Q: What is the target?

A: ClpS from Rhizobiaceae, an adapter that delivers proteins to the ATP-dependent Clp protease. The binder is an antibody Fv. All structures and changes in binding here come from computation, not from experiment.

Q: These are the starting sequences, numbered sequentially along each chain.

Target: MANDTTLKPTTKPKLERPKLYKVMLLNDDYTPREFVIMVLKAVFRMSEEAGYRVMMTAHKMGTSVVMVAAKDIAETKAQEAVDLAKAADFPLMFITEPEE

Antibody: VH: QVQLQQSDAELVKPGASVKISCKASGYTYTGRYMHWAKQKPEQGLEWIGYIDLRNGETKYNEKFKGKATLTADKSSSTAYMQLNSLTSEDSAVYFCKRGAYLHWGQGTTLTVSS VL: DIQMTQSPASLSVSVGETVTITCRASENVKFIVAWYQQKQGKSPQLLVYAASLLGDGVPSRFSGSGSGTQYSLKINSLQSEDFGSYYCQHSYKPPSTFGGGTRLEIK

The two are predicted to dock like this:
């Protein structure tokens, strides 16, 4: 077994804080509430009670924060949720935006 | 109260093409997708594809690519499925439906006979 | 492609009995499963969507359950109008596929 003991010199990279993104649930008047909760449980691993609160916040305020994550994770999760809604032919929408 | 009215039964010769229509009437809320399915008497149901009624984008079951072409006319609220190069294997009842879960048309029987 | 394996293919039962029909998906379909009833010569009619949600106007003796790859339709206290064919369908990702169907007959 050959070992490579030559390593290139490195400087310690600067610490970069990852930019975080919110996943936002948008209210709509057509998607059944039970279906919204099922998506929140399946994609975002919420309890039924947490899913209900998020759904009701979106209903009352127009939007609700579902999670905060790194950009790629937030975008992946939002797209998974949108794809489930599309599969069921509901207009349920999730978007991402930077956290400030 | 969405109603999906499909065109009448068709009797056609092998090699021909046919265009089946599906007209939506009544409440036409946010459902975007018109799906199509095939049912032969002894083979059950097969999904053909959908058309997005808002932008015309289509998705096909690979089995039906080249066989089926999905289009829509927004001004008449009518979706169409054209079936090409017909053979006896295309004899079936064809259904349109709004969305994955909502409502089915009454079906259009296609008979391909020499 | 995701396949839906539906069982049983046929079932002979009496009015008042309880029936369970199952579908196994070859991959996880994440509850995007519908159940339909079809009478001979008619179009399918929605019973259950999203695995467990009843369609509008569907009698409460119908119920759906399941997750992942295993899904069931249950019919409690069968009525004479419940005889016919039943199909499951996943719509999780293209191509959508149907189970092979279950013919429910009067014993």
């Amino acid at each position: 077994m050959a070992n490579d003991t030559t390593l290139k010199p490195t400087t310690k990279p600067k610490l970069e804080r990852p930019k975080l993104y919110k996943v936002m649930l948008l209210n709509d008047d057509y998607t059944p509430r039970e279906f919204v909760i099922m998506v929140l449980k399946a994609v975002f691993r919420m309890s039924e009670e947490a899913g209900y609160r998020v759904m009701m916040t979106a209903h009352k305020m127009g939007t609700s924060v579902v999670m905060v994550a790194a950009k790629d994770i937030a975008e992946t999760k939002a797209q998974e949720a949108v794809d489930l809604a599309k599969a069921a032919d509901f207009p349920l929408m999730f978007i991402t935006e930077p956290e400030e | 109260q969405v109603q999906l009215q499909q065109s009448d039964a068709e009797l056609v010769k092998p090699g021909a093409s046919v265009k089946i229509s599906c007209k939506a009437s009544g409440y036409t809320y946010t459902g975007r997708y018109m799906h199509w399915a095939k049912q032969k008497p002894e083979q059950g149901l097969e999904w053909i594809g959908y058309i997005d009624l808002r932008n015309g984008e289509t998705k096909y079951n690979e089995k039906f690519k080249g066989k089926a072409t999905l289009t829509a006319d927004k001004s008449s609220s009518t979706a169409y499925m054209q079936l090409n190069s017909l053979t006896s294997e295309d004899s079936a009842v064809y259904f349109c439906k709004r969305g994955a879960y909502l409502h089915w048309g009454q079906g259009t029987t296609l008979t391909v006979s020499s | 492609d995701i396949q839906m394996t539906q069982s049983p293919a046929s079932l002979s039962v009496s009015v008042g009995e309880t029936v369970t029909i199952t579908c196994r998906a070859s991959e996880n379909v994440k509850f995007i499963v519908a159940w339909y009833q079809q009478k001979q010569g008619k179009s399918p009619q929605l019973l259950v969507y999203a695995a467990s949600l009843l369609g509008d106007g569907v009698p409460s003796r119908f119920s759906g359950s399941g997750s992942g790859t295993q899904y069931s339709l249950k019919i409690n206290s069968l009525q004479s109008e419940d005889f016919g064919s039943y199909y499951c369908q996943h719509s999780y990702k293209p191509p959508s596929t149907f189970g092979g169907g279950t013919r429910l007959e009067i014993k």

Where does the antibody sit?

A: On a patch of helices and loops. The light chain covers a largely hydrophobic surface that includes target F35, M38, A42 and L84. The heavy chain meets target Y30 and the stretch from K86 to D89, where a helix gives way to a loop.

Q: What does light-chain I32→N in CDR-L1 do?

A: The design is predicted to bind more tightly and becomes the incumbent. Isoleucine rests on target L84 and A87, while asparagine keeps only L84. Nearby, light-chain K30 gains packing and a salt bridge with target E80, though light-chain F31 loses target F35. At target D89, heavy-chain Y33 trades packing for a backbone hydrogen bond, and heavy-chain G99 loses its own. The benefit may come from this resettling, particularly the new charge pair.

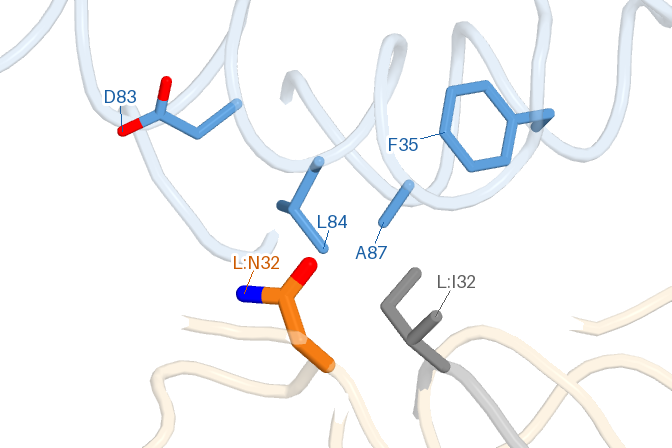
Light-chain I32→N beside target F35, D83, L84 and A87, with the old side chain gray, the new one orange and target residues blue. Throughout, dashed lines are the polar contacts of just the one model drawn; the text goes by what most predictions agree on, which may be fewer bonds.

Q: And light-chain Y49→W, in the framework?

A: That is expected to hurt badly. The tyrosine lies against target F35, A88 and F90, and with tryptophan the complex has no reliable placement. Both are aromatic, so the larger double ring may simply not fit.

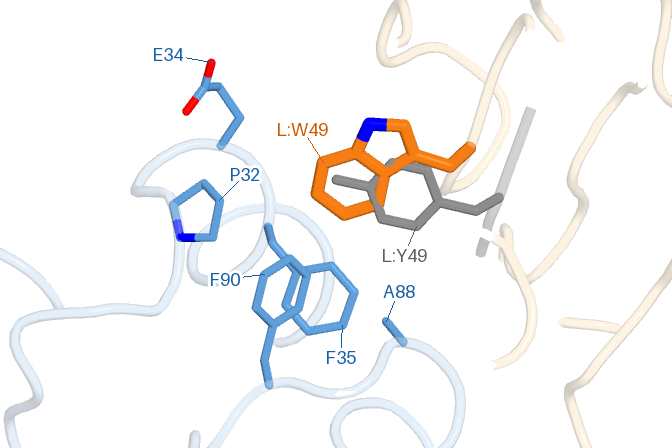
Light-chain Y49→W with target P32, E34, F35, A88 and F90.

Q: What about light-chain N32→D?

A: Predicted binding is far weaker. Asparagine touches target L84, whereas the aspartate design cannot be positioned with confidence. The shape hardly changes, which points to charge: a carboxylate would sit against a hydrophobic side chain and near the acidic target D83.

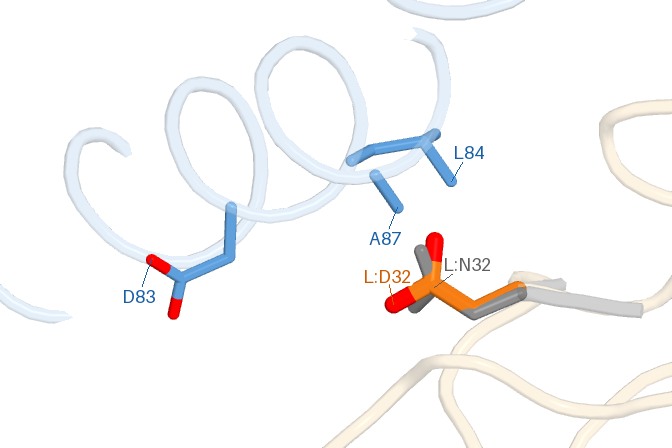
Light-chain N32→D near target D83, L84 and A87.

Q: How does heavy-chain Y101→W in CDR-H3 fare?

A: It is expected to help, and joins light-chain N32 in the incumbent. Tyrosine touches target A87, and tryptophan covers A88 as well. Heavy-chain L102 also reaches target F90, while light-chain Y49 gives up target A88. Alanines have such small side chains that a broad ring can plausibly lie close over the helix end.

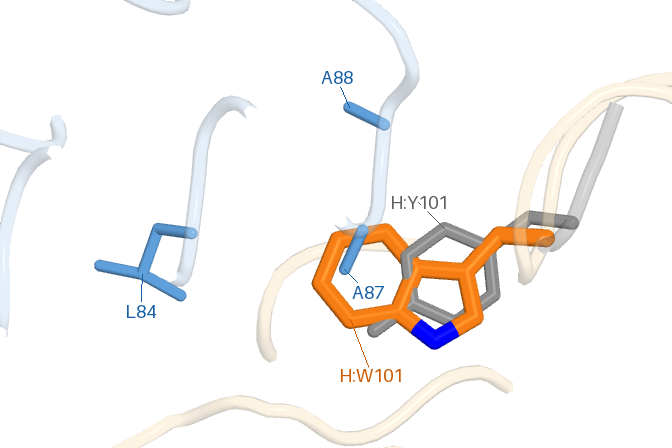
Heavy-chain Y101→W with target L84, A87 and A88.

Q: What follows from light-chain L53→N in CDR-L2?

A: The antibody is predicted to bind much more weakly. Leucine nestles against target E34, F35 and M38, and asparagine leaves the binding geometry uncertain. A polar amide is probably a poor partner for the phenylalanine and methionine, since it would shed water with little in return.

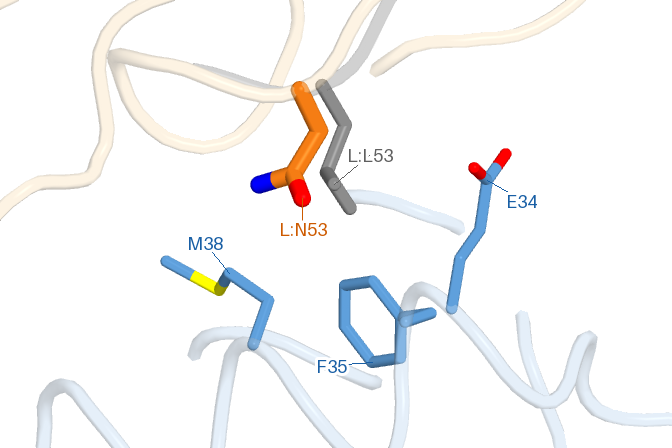
Light-chain L53→N laid onto the earlier design's pose, by target E34, F35 and M38.

Q: And heavy-chain R98→M in CDR-H3?

A: A large loss in binding is predicted. In the incumbent, the arginine forms a salt bridge with target D89 and hydrogen-bonds to its backbone. Methionine is long and flexible but can supply neither interaction, which likely explains why no dependable arrangement emerges.

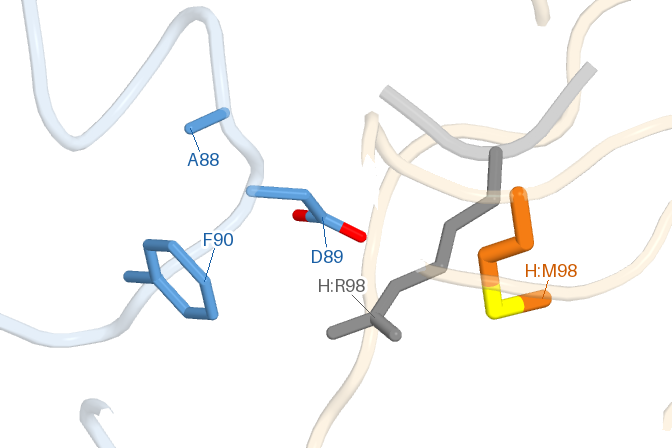
Heavy-chain R98→M near target A88, D89 and F90.

Q: What happens with light-chain Y49→L?

A: This design is predicted to bind far more weakly. Tyrosine spans target F35 and F90, but leucine holds only F35, and light-chain L53 slips off target M38. Hydrophobicity alone seems insufficient without the reach and flat face of the ring.

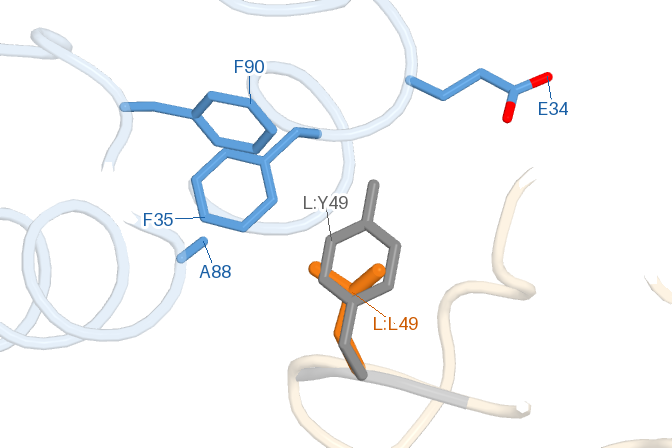
Light-chain Y49→L with target E34, F35, A88 and F90.

Q: How about heavy-chain W101→L?

A: It is expected to hurt. Leucine leaves target A87 and A88 for F90, which heavy-chain L102 no longer touches. Heavy-chain A100 loses its packing on target A87, and its backbone-to-backbone hydrogen bond moves from A87 to A88. The broad tryptophan apparently helps hold the loop in register.

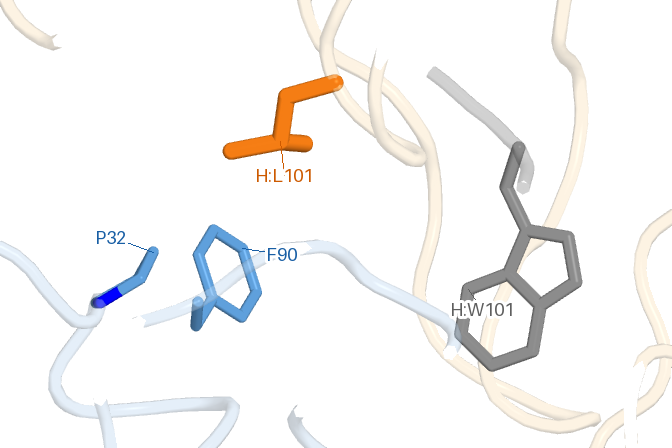
Heavy-chain W101→L near target P32 and F90, with the old binder laid onto the new pose.

Q: What does light-chain F31→Y in CDR-L1 change?

A: Predicted binding stays about the same, so the incumbent keeps phenylalanine. Either ring rests on target M38 and A42. The added hydroxyl seems to be tolerated without finding a useful partner.

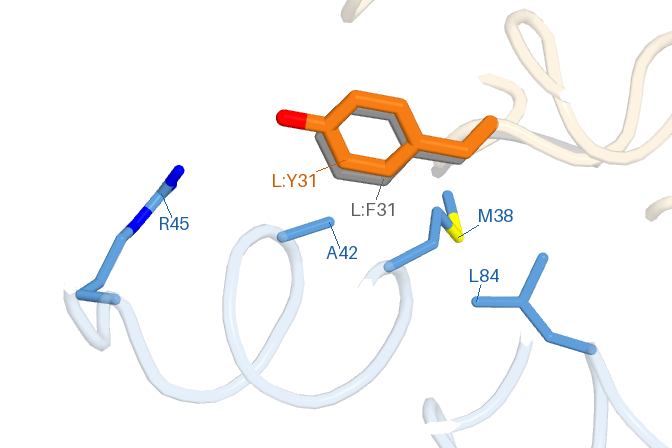
Light-chain F31→Y with target M38, A42, R45 and L84.

Q: What if heavy-chain Y29→H is combined with light-chain A50→I and L53→V?

A: Together they are expected to hurt severely. In the incumbent, heavy-chain Y29 in CDR-H1 lies on target Y30 and P91, light-chain A50 touches target M38, and light-chain L53 meets target E34, F35 and M38. The variant has no trustworthy pose. Histidine and valine may cover less surface, and isoleucine may crowd the methionine, but their effects cannot be separated.

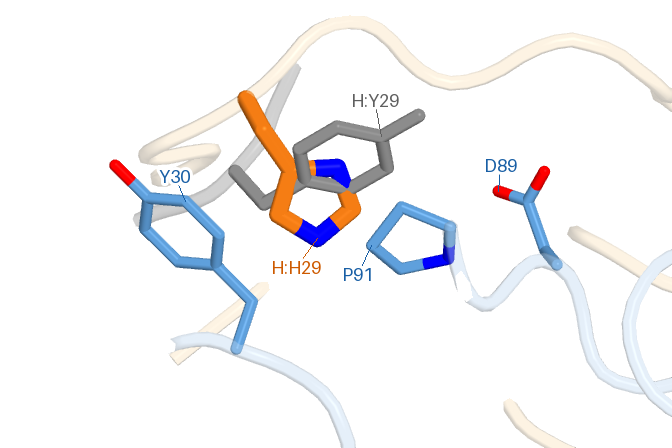
Heavy-chain Y29→H near target Y30, D89 and P91.

Q: And light-chain Y49→K?

A: Much weaker binding is predicted. The tyrosine's contacts with target F35 and F90 give way to an uncertain placement. Although target E34 is nearby, a flexible, charged lysine is probably a poor substitute for a ring between phenylalanines.

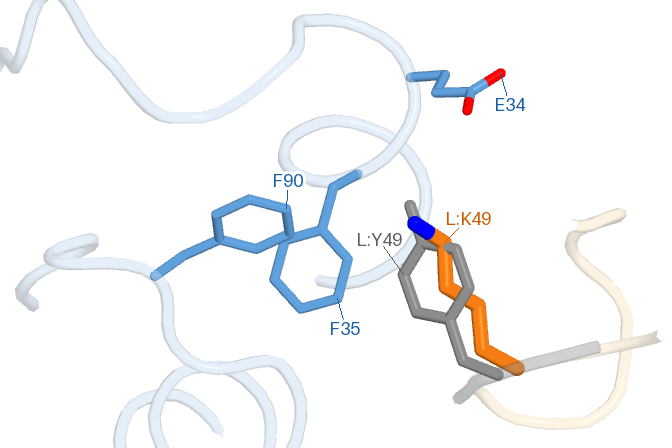
Light-chain Y49→K with target E34, F35 and F90.

Q: How do heavy-chain G31→S, R54→G and A100→I do together?

A: The design is predicted to bind far more weakly, and its orientation is unresolved. Beforehand, heavy-chain G31 only grazes target D89, and heavy-chain R54 in CDR-H2 has no lasting contact. Heavy-chain A100 sits on target A87, joined to it by a hydrogen bond between backbones. A branched isoleucine could disrupt that close approach, though the other mutations might also alter their loops.

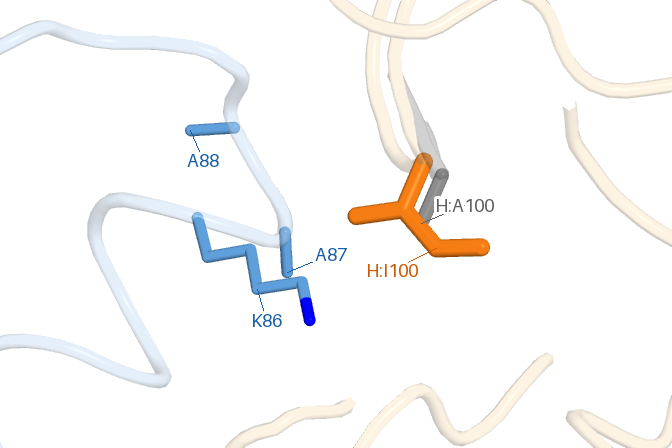
Heavy-chain A100→I laid onto the earlier design's pose, by target K86, A87 and A88.

Q: What about light-chain F31→I, Y49→T and S52→N?

A: This combination is expected to hurt greatly. It removes the ring of light-chain F31 from target M38 and A42, and that of light-chain Y49 from target F35 and F90. Light-chain S52 merely brushes target M38. No convincing complex results, plausibly because aromatic packing is lost, but no single mutation can be blamed.

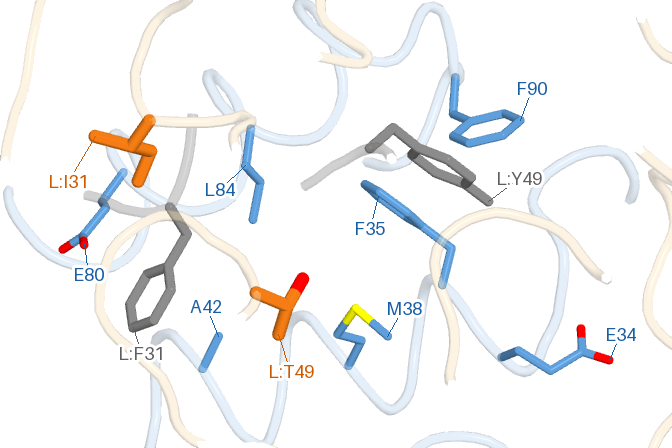
Light-chain F31→I and Y49→T with target E34, F35, M38, A42, L84 and F90.

Q: And light-chain Y49→N alone?

A: Predicted binding falls sharply, with no settled pose. Asparagine is short and polar, and presumably cannot replace the tyrosine's packing against target F35 and F90.

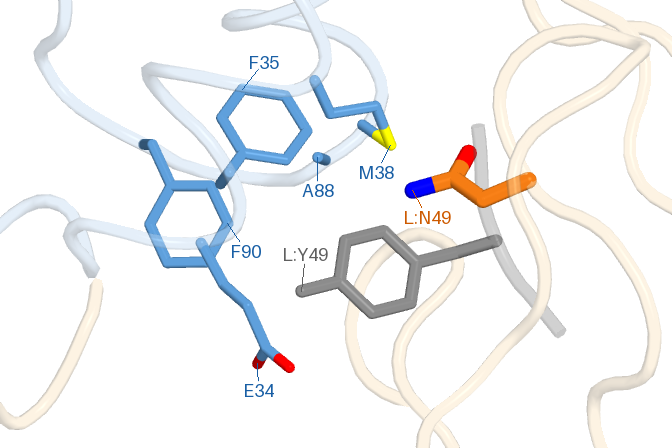
Light-chain Y49→N near target E34, F35, M38, A88 and F90.

Q: What happens when light-chain Y49→W comes with light-chain L54→Y and S91→H?

A: The antibody is predicted to bind much more weakly and cannot be placed reliably. The original tyrosine contacts target F35 and F90, while light-chain L54 and S91 only skim target E34 and A87, respectively. The tryptophan is already expected to hurt alone and may suffice to explain this. The added rings bring no apparent rescue.

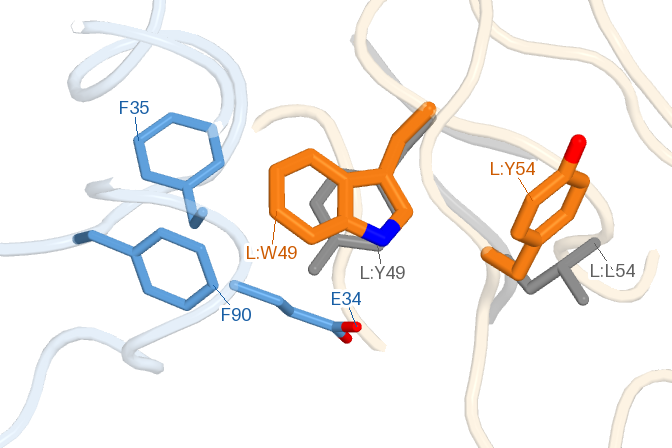
Light-chain Y49→W and L54→Y laid onto the earlier design's pose, by target E34, F35 and F90.

Q: How about heavy-chain G99→S with light-chain F31→W and P95→H?

A: This design is predicted to bind more tightly and becomes the incumbent. Light-chain W31 keeps the phenylalanine's contacts with target M38 and A42 and extends to V43 and L84. Heavy-chain S99 fits against target A88 and D89, where glycine only glances off A87 and D89. Light-chain position 95 has no persistent contact either way. Fuller packing is a plausible cause, but the credit belongs to the group.

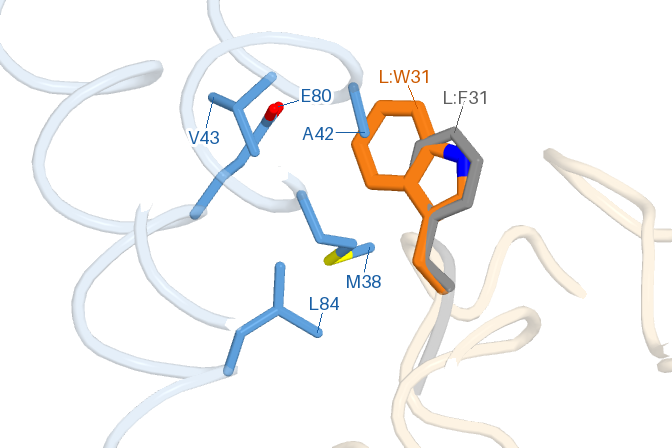
Light-chain F31→W with target M38, A42, V43, E80 and L84.

Q: Which design is best overall?

A: That one, which is predicted to bind far more tightly than the start, with a confidently modelled interface. It carries heavy-chain G99→S and Y101→W, and light-chain F31→W, I32→N and P95→H.

Final sequences: VH: QVQLQQSDAELVKPGASVKISCKASGYTYTGRYMHWAKQKPEQGLEWIGYIDLRNGETKYNEKFKGKATLTADKSSSTAYMQLNSLTSEDSAVYFCKRSAWLHWGQGTTLTVSS VL: DIQMTQSPASLSVSVGETVTITCRASENVKWNVAWYQQKQGKSPQLLVYAASLLGDGVPSRFSGSGSGTQYSLKINSLQSEDFGSYYCQHSYKPHSTFGGGTRLEIK

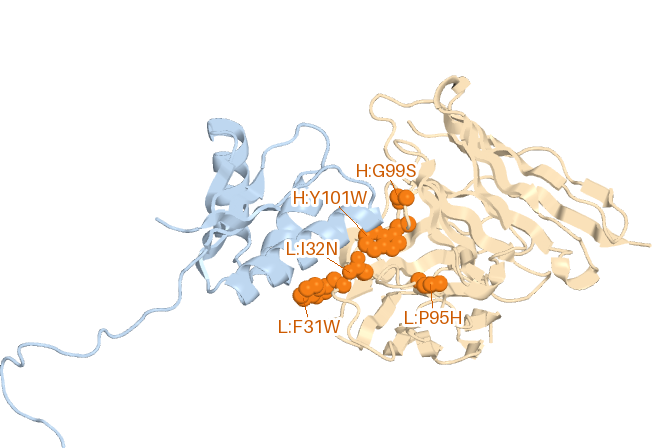
The whole final complex, with the target pale blue, the binder pale orange and side chains that differ from the start as orange spheres.

Q: So what does this target want from a binder?

A: On the hydrophobic helical surface, the predictions favor well-fitted nonpolar side chains. Light-chain Y49 against target F35 is preferred to every replacement tried, whether larger, aliphatic, polar or charged. Light-chain L53 and the small A50 cover target F35 and M38. Light-chain position 31 suits an aromatic ring, with tryptophan reaching furthest, although it is tried only alongside other mutations. Beside it, neutral light-chain N32 meets target L84, and light-chain K30 pairs with target E80.

Around the helix end, they favor a broad heavy-chain W101 over target A87 and A88, and a positive heavy-chain R98 at target D89. The best design also has small heavy-chain S99 and A100 close to this stretch, heavy-chain Y33 and Y50 at target K86, heavy-chain L102 on target F90, and heavy-chain Y29 on target Y30 and P91, though none of these is changed on its own.

The predictions argue against replacing light-chain Y49, putting a negative charge at light-chain 32 or a polar amide at light-chain 53, shrinking heavy-chain W101, or removing the charge of heavy-chain R98.